Reshaping a minibinder for a DUF5655 domain

The binder covers a largely hydrophobic face of a DUF5655 domain-containing protein from Alphaproteobacteria, where strands meet a helix and loops form the rim. The binder's fourth helix lies along this face, while its second and third cover the adjoining strands and loops.

Target sequence: MKFAQSLGSDVEIAPKKTSVSLRRKKQFALITPAIKTRIDLGVALKGEEPTARLETYNAMCSHRIRLEAVSDFDDDAKGWVKDAYSRSG

Starting binder: MSEEEFKEKKLSEEEKEEYRKMAKEKAKNLSKVLKEPNPSEEKIKGAIDAFINVEYVLAVQEFGISYKQIILIAIIIFDIIKIIKKANQ

Structure prediction before any mutation:
């Protein structure tokens, strides 16, 4: 049954005005266009200590990572998304 | 899709509501593709592109976001899906 249950059986992708919400039982990521060329990648990491890259955000998503290019979605950012995904299920 | 094509779209509130319904339908289809036993990367990318194409029309009308931001969002969604796929192996 491994492959029947393997990919995203509990994941939904939902539009919210101009944002894209990724959710399991709850939202773990929120992708929002921001000023000009920037996007804000919100991640649900309530309780996590902010850093220069992992900023406090808002009530909908505790932290954000600012991305201007694909290269900004690096191993650190991917790790934070993976952690948020893990916590949301 | 071209930047010029998107810039020329001027939508009534009724048309925006139709695009919101379409965006929800495309997002549901993308979520459904993620639940398939072993969806190809081409199928995942196609579902993302179909969703983003509709979402971009709304984003231009409501926030005036750039084509570059929309492309980056599509790439980030795909990369997050790859993270989820690995996490569930």
């Amino acid at each position: 049954m491994k492959f029947a249950q393997s990919l995203g059986s509990d994941v939904e992708i939902a539009p919210k005005k101009t944002s894209v919400s990724l959710r399991r039982k709850k939202q773990f990521a929120l992708i929002t266009p921001a000023i000009k060329t920037r996007i804000d990648l919100g991640v649900a990491l309530k309780g996590e200590e902010p850093t220069a890259r992992l900023e406090t955000y808002n009530a909908m998503c505790s932290h954000r990572i600012r991305l201007e290019a694909v290269s900004d979605f690096d191993d650190d950012a991917k790790g934070w998304v993976k952690d948020a995904y893990s916590r949301s299920g | 899709m071209s930047e010029e094509e998107f810039k020329e779209k001027k939508l009534s509130e009724e048309e925006k509501e139709e695009y919101r319904k379409m965006a929800k339908e495309k997002a549901k289809n993308l979520s459904k593709v993620l639940k398939e036993p072993n969806p190809s990367e081409e199928k995942i990318k196609g579902a993302i592109d179909a969703f983003i194409n509709v979402e971009y029309v709304l984003a231009v009308q409501e926030f005036g976001i750039s084509y570059k931001q929309i492309i980056l969002i599509a790439i980030i969604i795909f990369d997050i899906i790859k993270i989820i796929k690995k996490a569930n192996q």

Every structure here is computed, and every verdict rests on prediction rather than on measured affinity. Each mutant is built from the best design so far, the incumbent, and compared with it. Replacements are always in the binder.

The first mutant carries E55M, in the third helix, where Glu55 only brushes target Pro15, Lys17, Thr18 and Ser19. The replacement is predicted to be helpful, and this mutant becomes the incumbent. Met55 settles against target Pro15 and Thr18. A flexible, nonpolar side chain probably suits the proline ring and threonine methyl better than a carboxylate does.

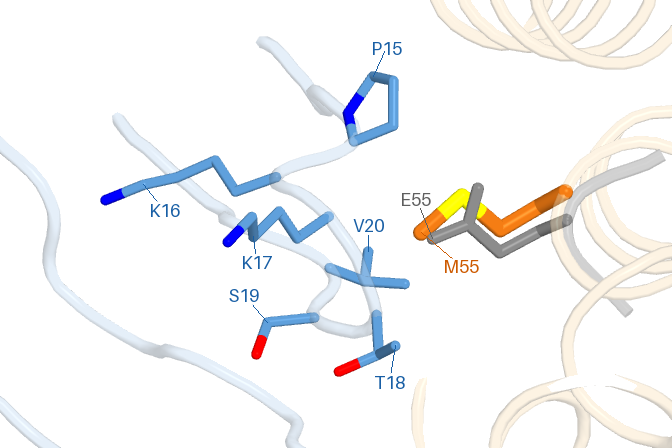
E55M beside target Pro15 and Thr18, with the old side chain gray, the new one orange and target residues blue. These views use one predicted model apiece and draw its polar contacts as dashes; only those that persist from model to model count as bonds in the text.

Next come I65V, D79F and I84W. Loop residue Ile65 touches target Thr18 and Pro33; in the fourth helix, Asp79 meets target Phe73, and Ile84 meets target Val11, Phe28 and Tyr85. The result is a large predicted loss. Phe79 adds contacts, but Val65 loses Thr18, Trp84 leaves Phe28, and binder Ser31 loses its hydrogen bond to the target's Ile13 backbone. Tryptophan may be too bulky here, though its effect is not isolated.

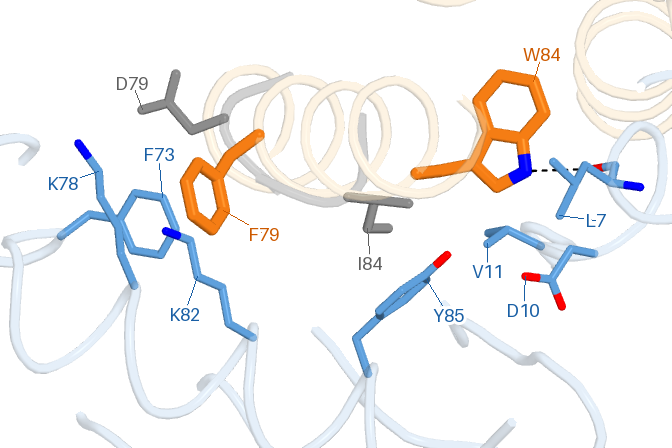
I84W and D79F with target Val11, Phe73, Lys78 and Tyr85.

M55L, K85H and N88Y alter the methionine beside target Pro15 and Thr18, a lysine touching target Leu7, and an asparagine hydrogen-bonded to target Tyr85. Together they are predicted to be very harmful. Leu55 only grazes the target, His85 has no lasting contact, and Tyr88 lies against Leu7 and Tyr85 without the hydrogen bond. Binder Tyr56 and Ile65 also release target Thr18, so the damage may be distributed.

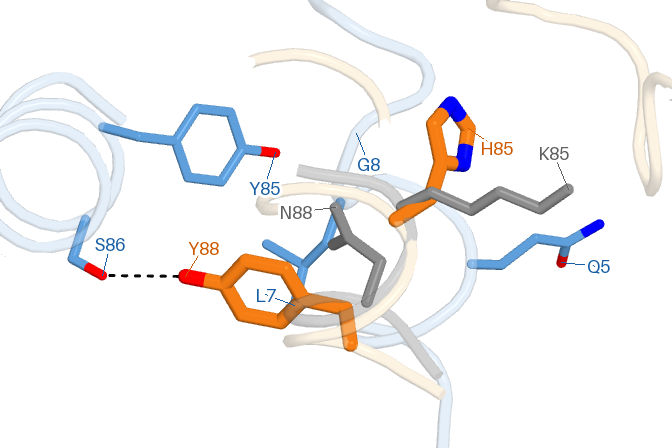
N88Y and K85H near target Leu7 and Tyr85.

A27T enlarges a second-helix alanine that skims target Ile13, Ala14 and Pro15. This alone brings a large predicted loss. Thr27 makes no firmer contact, while binder Ser31 loses target Glu12 and its hydrogen bond to Ile13. The branched side chain, less favorable in a helix than alanine, probably disturbs the helix's close approach to the strand.

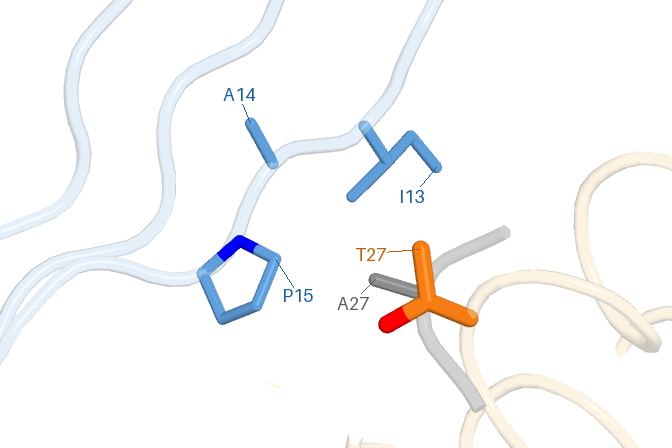
A27T facing target Ile13, Ala14 and Pro15.

Another mutant combines M55L, Y56H and L72Q. Met55 touches target Pro15 and Thr18; Tyr56 touches target Val20 and hydrogen-bonds to the Thr18 backbone; Leu72, in the fourth helix, meets target Ile39, Ala69 and Val70. The combination is predicted to be harmful. Leu55 again makes only glancing contact, His56 disengages, and Gln72 loses Ala69. Both the loosened third helix and a polar amide among nonpolar groups could contribute.

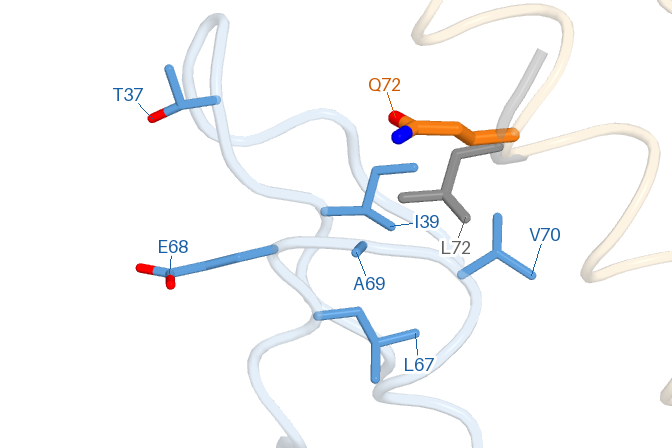
L72Q among target Ile39, Ala69 and Val70.

K68T, I83Y and I84W all lie in the fourth helix. Lys68 grazes target Thr37, Ile83 touches target Phe73, Lys78 and Lys82, and Ile84 meets target Val11, Phe28 and Tyr85. The predicted loss is large. The binder cannot be placed reliably, so there are no new contacts to interpret. Adjacent large aromatics may crowd the interface, and Trp84 again falls under suspicion.

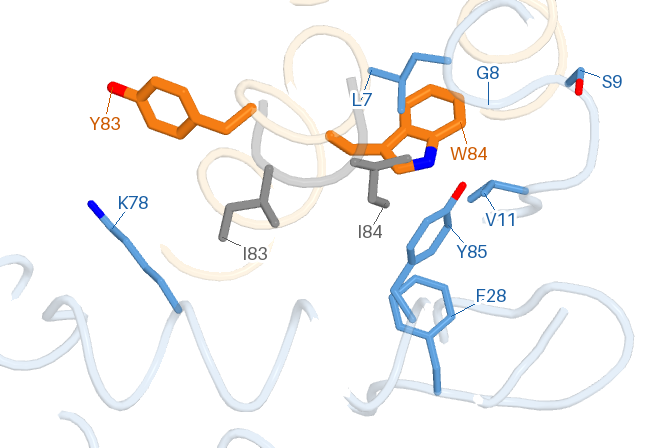
I84W and I83Y laid onto the earlier design's pose, near target Val11, Phe28, Lys78 and Tyr85.

L30M changes a second-helix leucine resting against target Ile13. With it come two loop replacements: E36Q, where glutamate skims target Ser6 and Leu7, and I65Y, where isoleucine spans target Thr18 and Pro33. This set is predicted to be strongly harmful. Met30 and Gln36 preserve their predecessors' contacts, but Tyr65 keeps only Pro33, and binder Met55 loses Pro15 and Thr18. The larger ring may unsettle this corner, although the other replacements cannot be cleared.

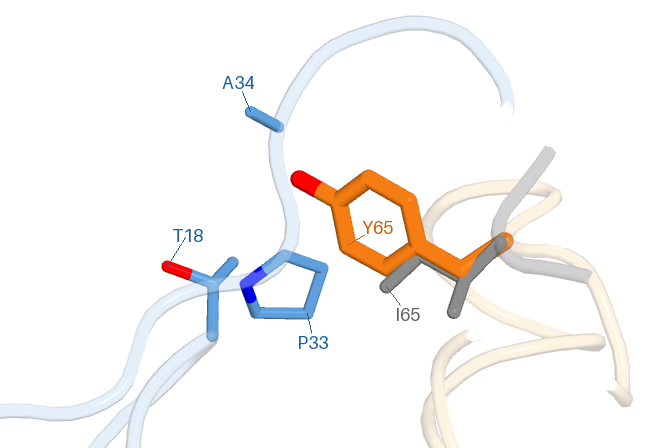
I65Y near target Thr18, Pro33 and Ala34.

E8K reverses a charge in the first helix, where Glu8 has no regular partner on the target. It is predicted to be harmless, without a gain, so the incumbent stays. Lys8 is equally detached, and distance from the interface probably explains the indifference.

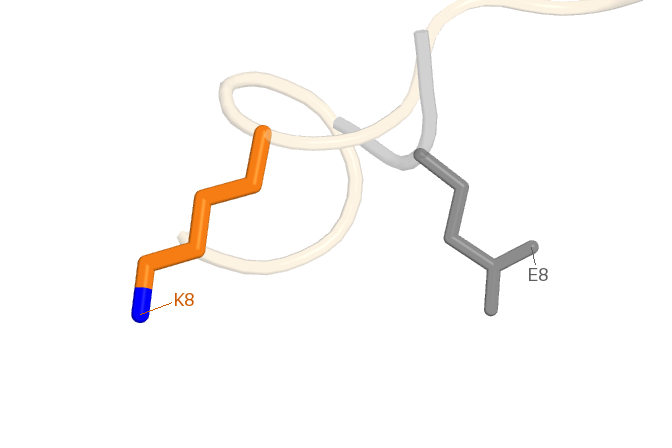
E8K, with the old binder laid onto the new pose and no target residue close enough to draw.

K85P replaces the lysine that touches target Leu7, near the end of the fourth helix. The prediction is essentially unchanged, and the replacement is not kept. Pro85 meets target Tyr85, while binder Asn88 loses its hydrogen bond to that tyrosine. Proline disrupts helices, but this close to the chain's end there may be little to disrupt.

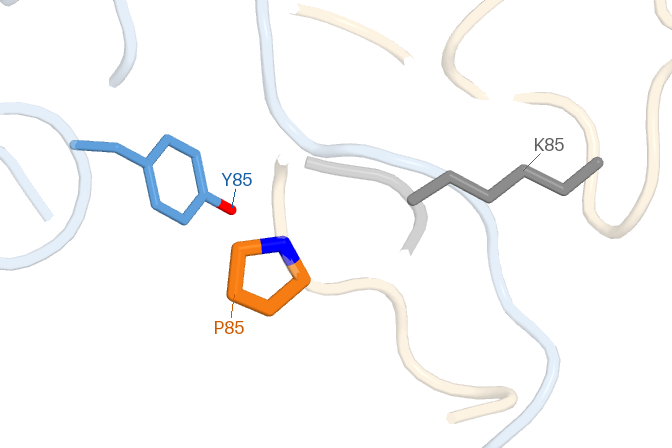
K85P beside target Tyr85, with the old binder laid onto the new pose.

L34S puts a small polar residue in the second helix, where Leu34 leans against target Ile13. Neither a gain nor a loss is predicted, and Leu34 stays. Ser34 hydrogen-bonds to the backbone of target Val11, and its own backbone bonds to that of target Ser9. These interactions plausibly offset the lost hydrophobic contact.

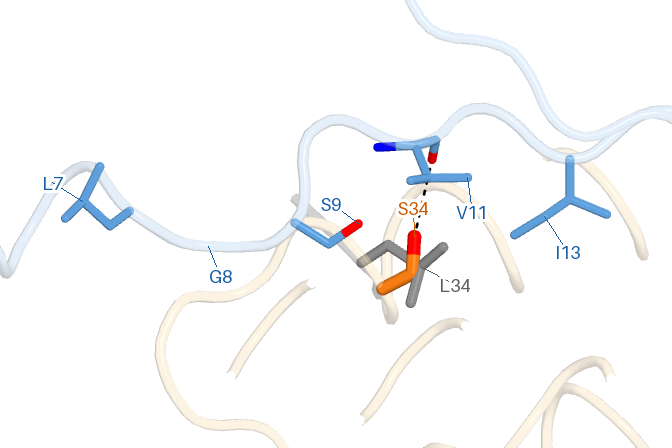
L34S near target Ser9, Val11 and Ile13.

P37Q, I80F and I81F come together. Loop residue Pro37 brushes target Ser6 and Leu7. In the fourth helix, Ile80 nestles among target Leu22, Phe73 and Val81, while Ile81 grazes target Leu7 and Ile13. A large predicted loss follows. Gln37 stays peripheral and Phe81 disengages. Phe80 reaches target Phe28 and Tyr85 but leaves Phe73, and binder Met55 and Tyr56 lose target Thr18. The extra bulk may change how the whole binder sits.

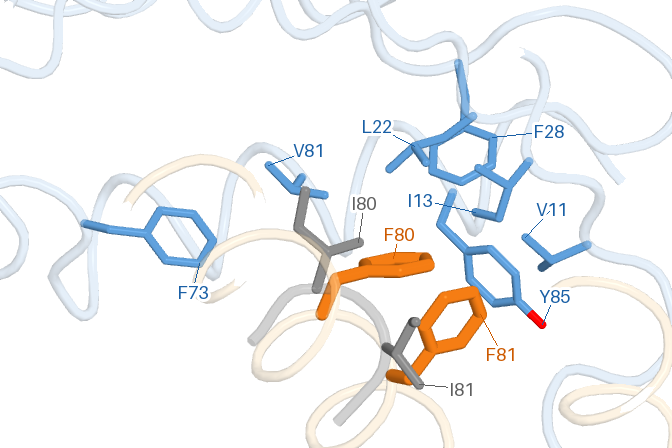
I80F and I81F with target Leu22, Phe28, Phe73, Val81 and Tyr85.

In L34N, L72M and A87G, the outgoing residues are Leu34 against target Ile13, Leu72 against target Ile39, Ala69 and Val70, and Ala87 lightly touching target Lys82 and Tyr85. The mutant is predicted to be harmful. Asn34 hydrogen-bonds to the backbone of target Gly8 and Val11, and Met72 adds target Leu67 and Glu68, yet Gly87 loses contact and binder Ile76 releases target Phe73. Glycine may weaken the helix, but the contacts do not settle the cause.

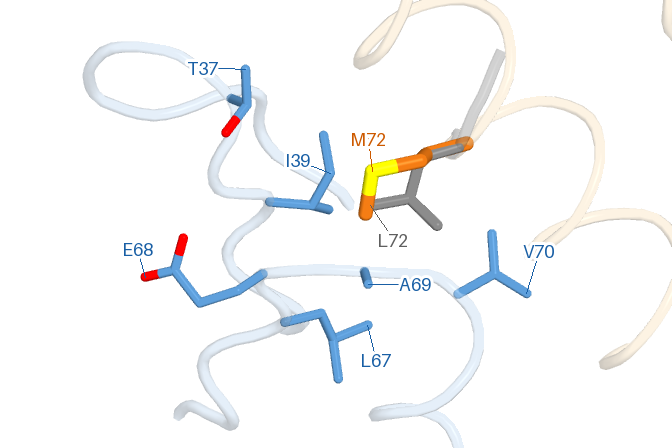
L72M with target Ile39, Leu67, Glu68, Ala69 and Val70.

L34T, P37A and L72F revisit the leucine beside target Ile13, the proline skimming target Ser6 and Leu7, and the leucine over target Ile39, Ala69 and Val70. The set is predicted to be harmless but no improvement, and is dropped. Thr34 only grazes Ile13, Ala37 meets target Ala4 and Gln5, and Phe72 adds target Leu67. There seems to be room for a ring at position 72, though gains and losses may cancel.

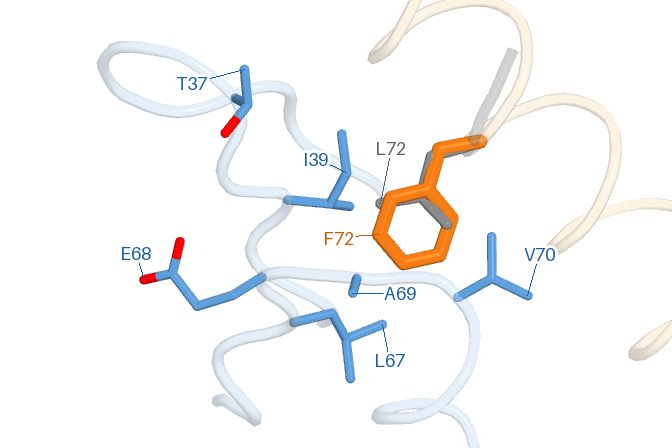
L72F with target Ile39, Leu67, Ala69 and Val70.

E14K, in the second helix, joins I48H and A59L, in the third. None of the original residues has a sustained contact with the target. The outcome is a predicted gain, and this mutant takes over as incumbent. Lys14 and His48 remain detached, while Leu59 reaches target Thr18. Binder Ala23 and Ala27 close onto target Pro15, although Met55 loses Thr18 and Tyr56 loses its hydrogen bond there. Leucine's longer nonpolar reach is a plausible explanation, but the credit belongs to the set.

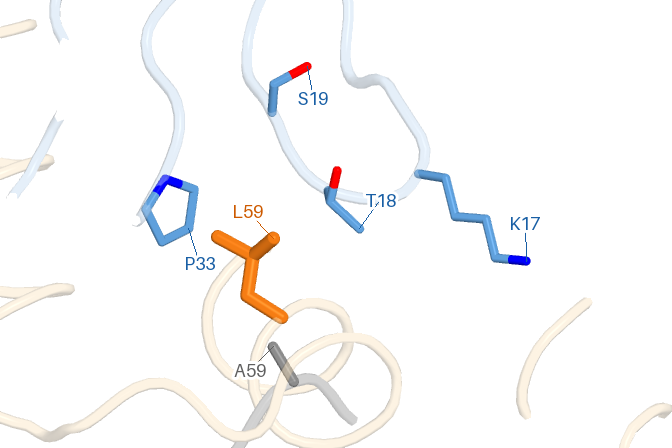
A59L near target Lys17, Thr18, Ser19 and Pro33.

I83L changes the branching of a residue that now lies against target Lys78 and Lys82. It is predicted to be neutral and is not retained. Leu83 keeps both lysines and adds target Phe73, while binder Ala87 loses target Tyr85. Either isomer can presumably cover the nonpolar stems of the lysines.

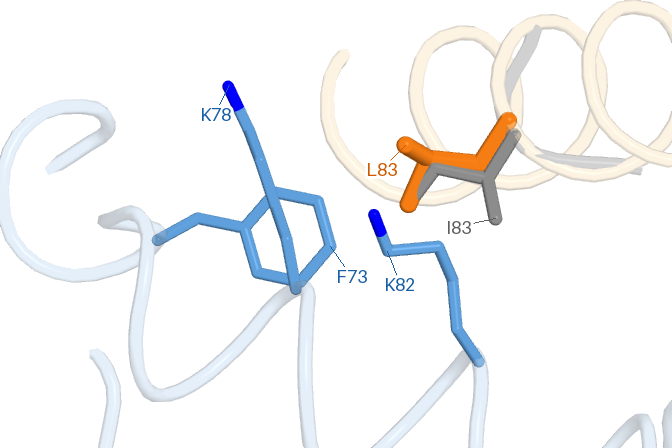
I83L with target Phe73, Lys78 and Lys82.

K68L removes the charge from a residue touching target Thr37. The prediction registers no real change, so Lys68 remains. Leu68 touches the same threonine, suggesting that this edge contact depends little on charge.

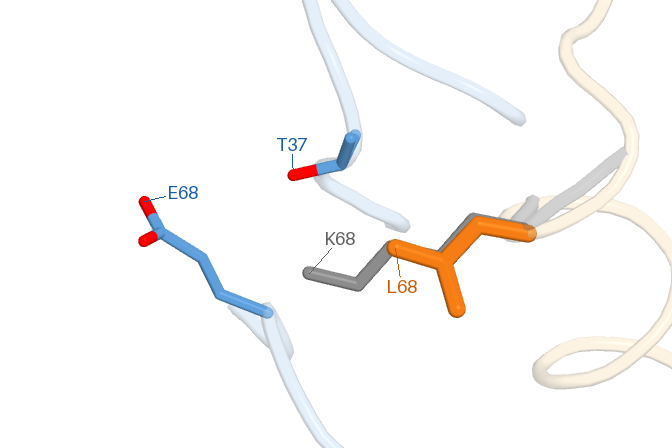
K68L near target Thr37 and Glu68.

A further mutant carries A23F, Q69E and L72P. Ala23, in the second helix, touches target Pro15. Gln69, in the fourth, hydrogen-bonds to the backbone of target Ala34, Lys36 and Arg38, and Leu72 covers target Ile39 and Leu67 through Val70. The predicted loss is large. The binder shifts position: Phe23 still touches Pro15, but Glu69 loses the hydrogen bonds and meets only target Pro33, and Pro72 retains only Ile39. Glutamate cannot donate hydrogen bonds as glutamine's amide does, and proline probably distorts the helix, so either could be costly.

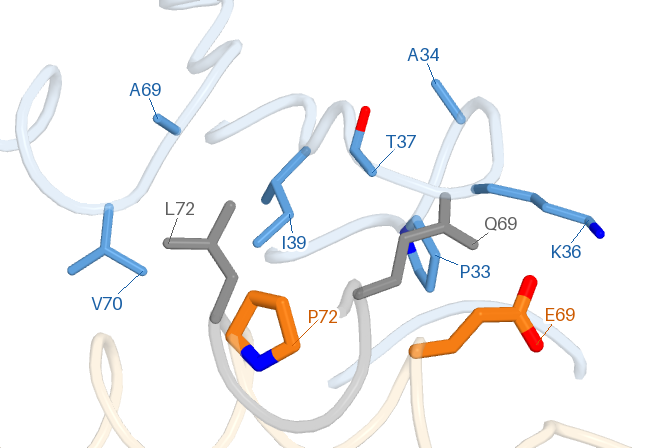
Q69E and L72P with target Ala34, Lys36, Ile39 and Val70.

The best design overall carries E14K, I48H, E55M and A59L. It shows a large predicted gain over the start, and its interface is modelled with confidence.

Final binder: MSEEEFKEKKLSEKEKEEYRKMAKEKAKNLSKVLKEPNPSEEKIKGAHDAFINVMYVLLVQEFGISYKQIILIAIIIFDIIKIIKKANQ

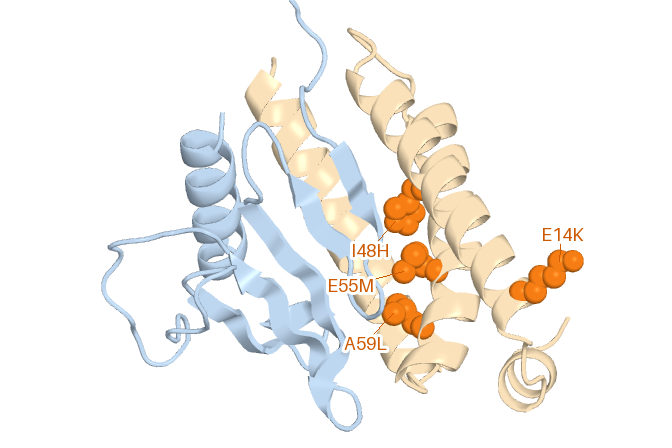
The final complex, with the target pale blue, the binder pale orange and side chains that differ from the start as orange spheres.

The predictions favor a nonpolar fourth helix of moderate bulk. Binder Leu72, Ile73, Ile76, Ile77, Ile80 and Ile84 cover the target's hydrophobic face, from Ile39 and Leu67 to Leu22, Val11 and Tyr85. Gln69 supplies an amide for the backbone of the target's loop around Lys36. Alongside, binder Ala27 stays small so that Ser31 can reach the target's Ile13 backbone, while nonpolar Phe51, Met55 and Leu59 cover target Pro15, Val20 and Thr18, and Ile65 meets target Pro33.

Binder positions 8, 34, 68, 83 and 85 tolerate the single replacements tried. The predictions argue directly against threonine at 27 and, from combined replacements only, against large aromatics at 65, 80, 81 and 84, leucine at 55, glutamate at 69 and proline at 72. They favor nonpolar reach toward the target's Pro15 and Thr18, without crowding the surfaces that already fit.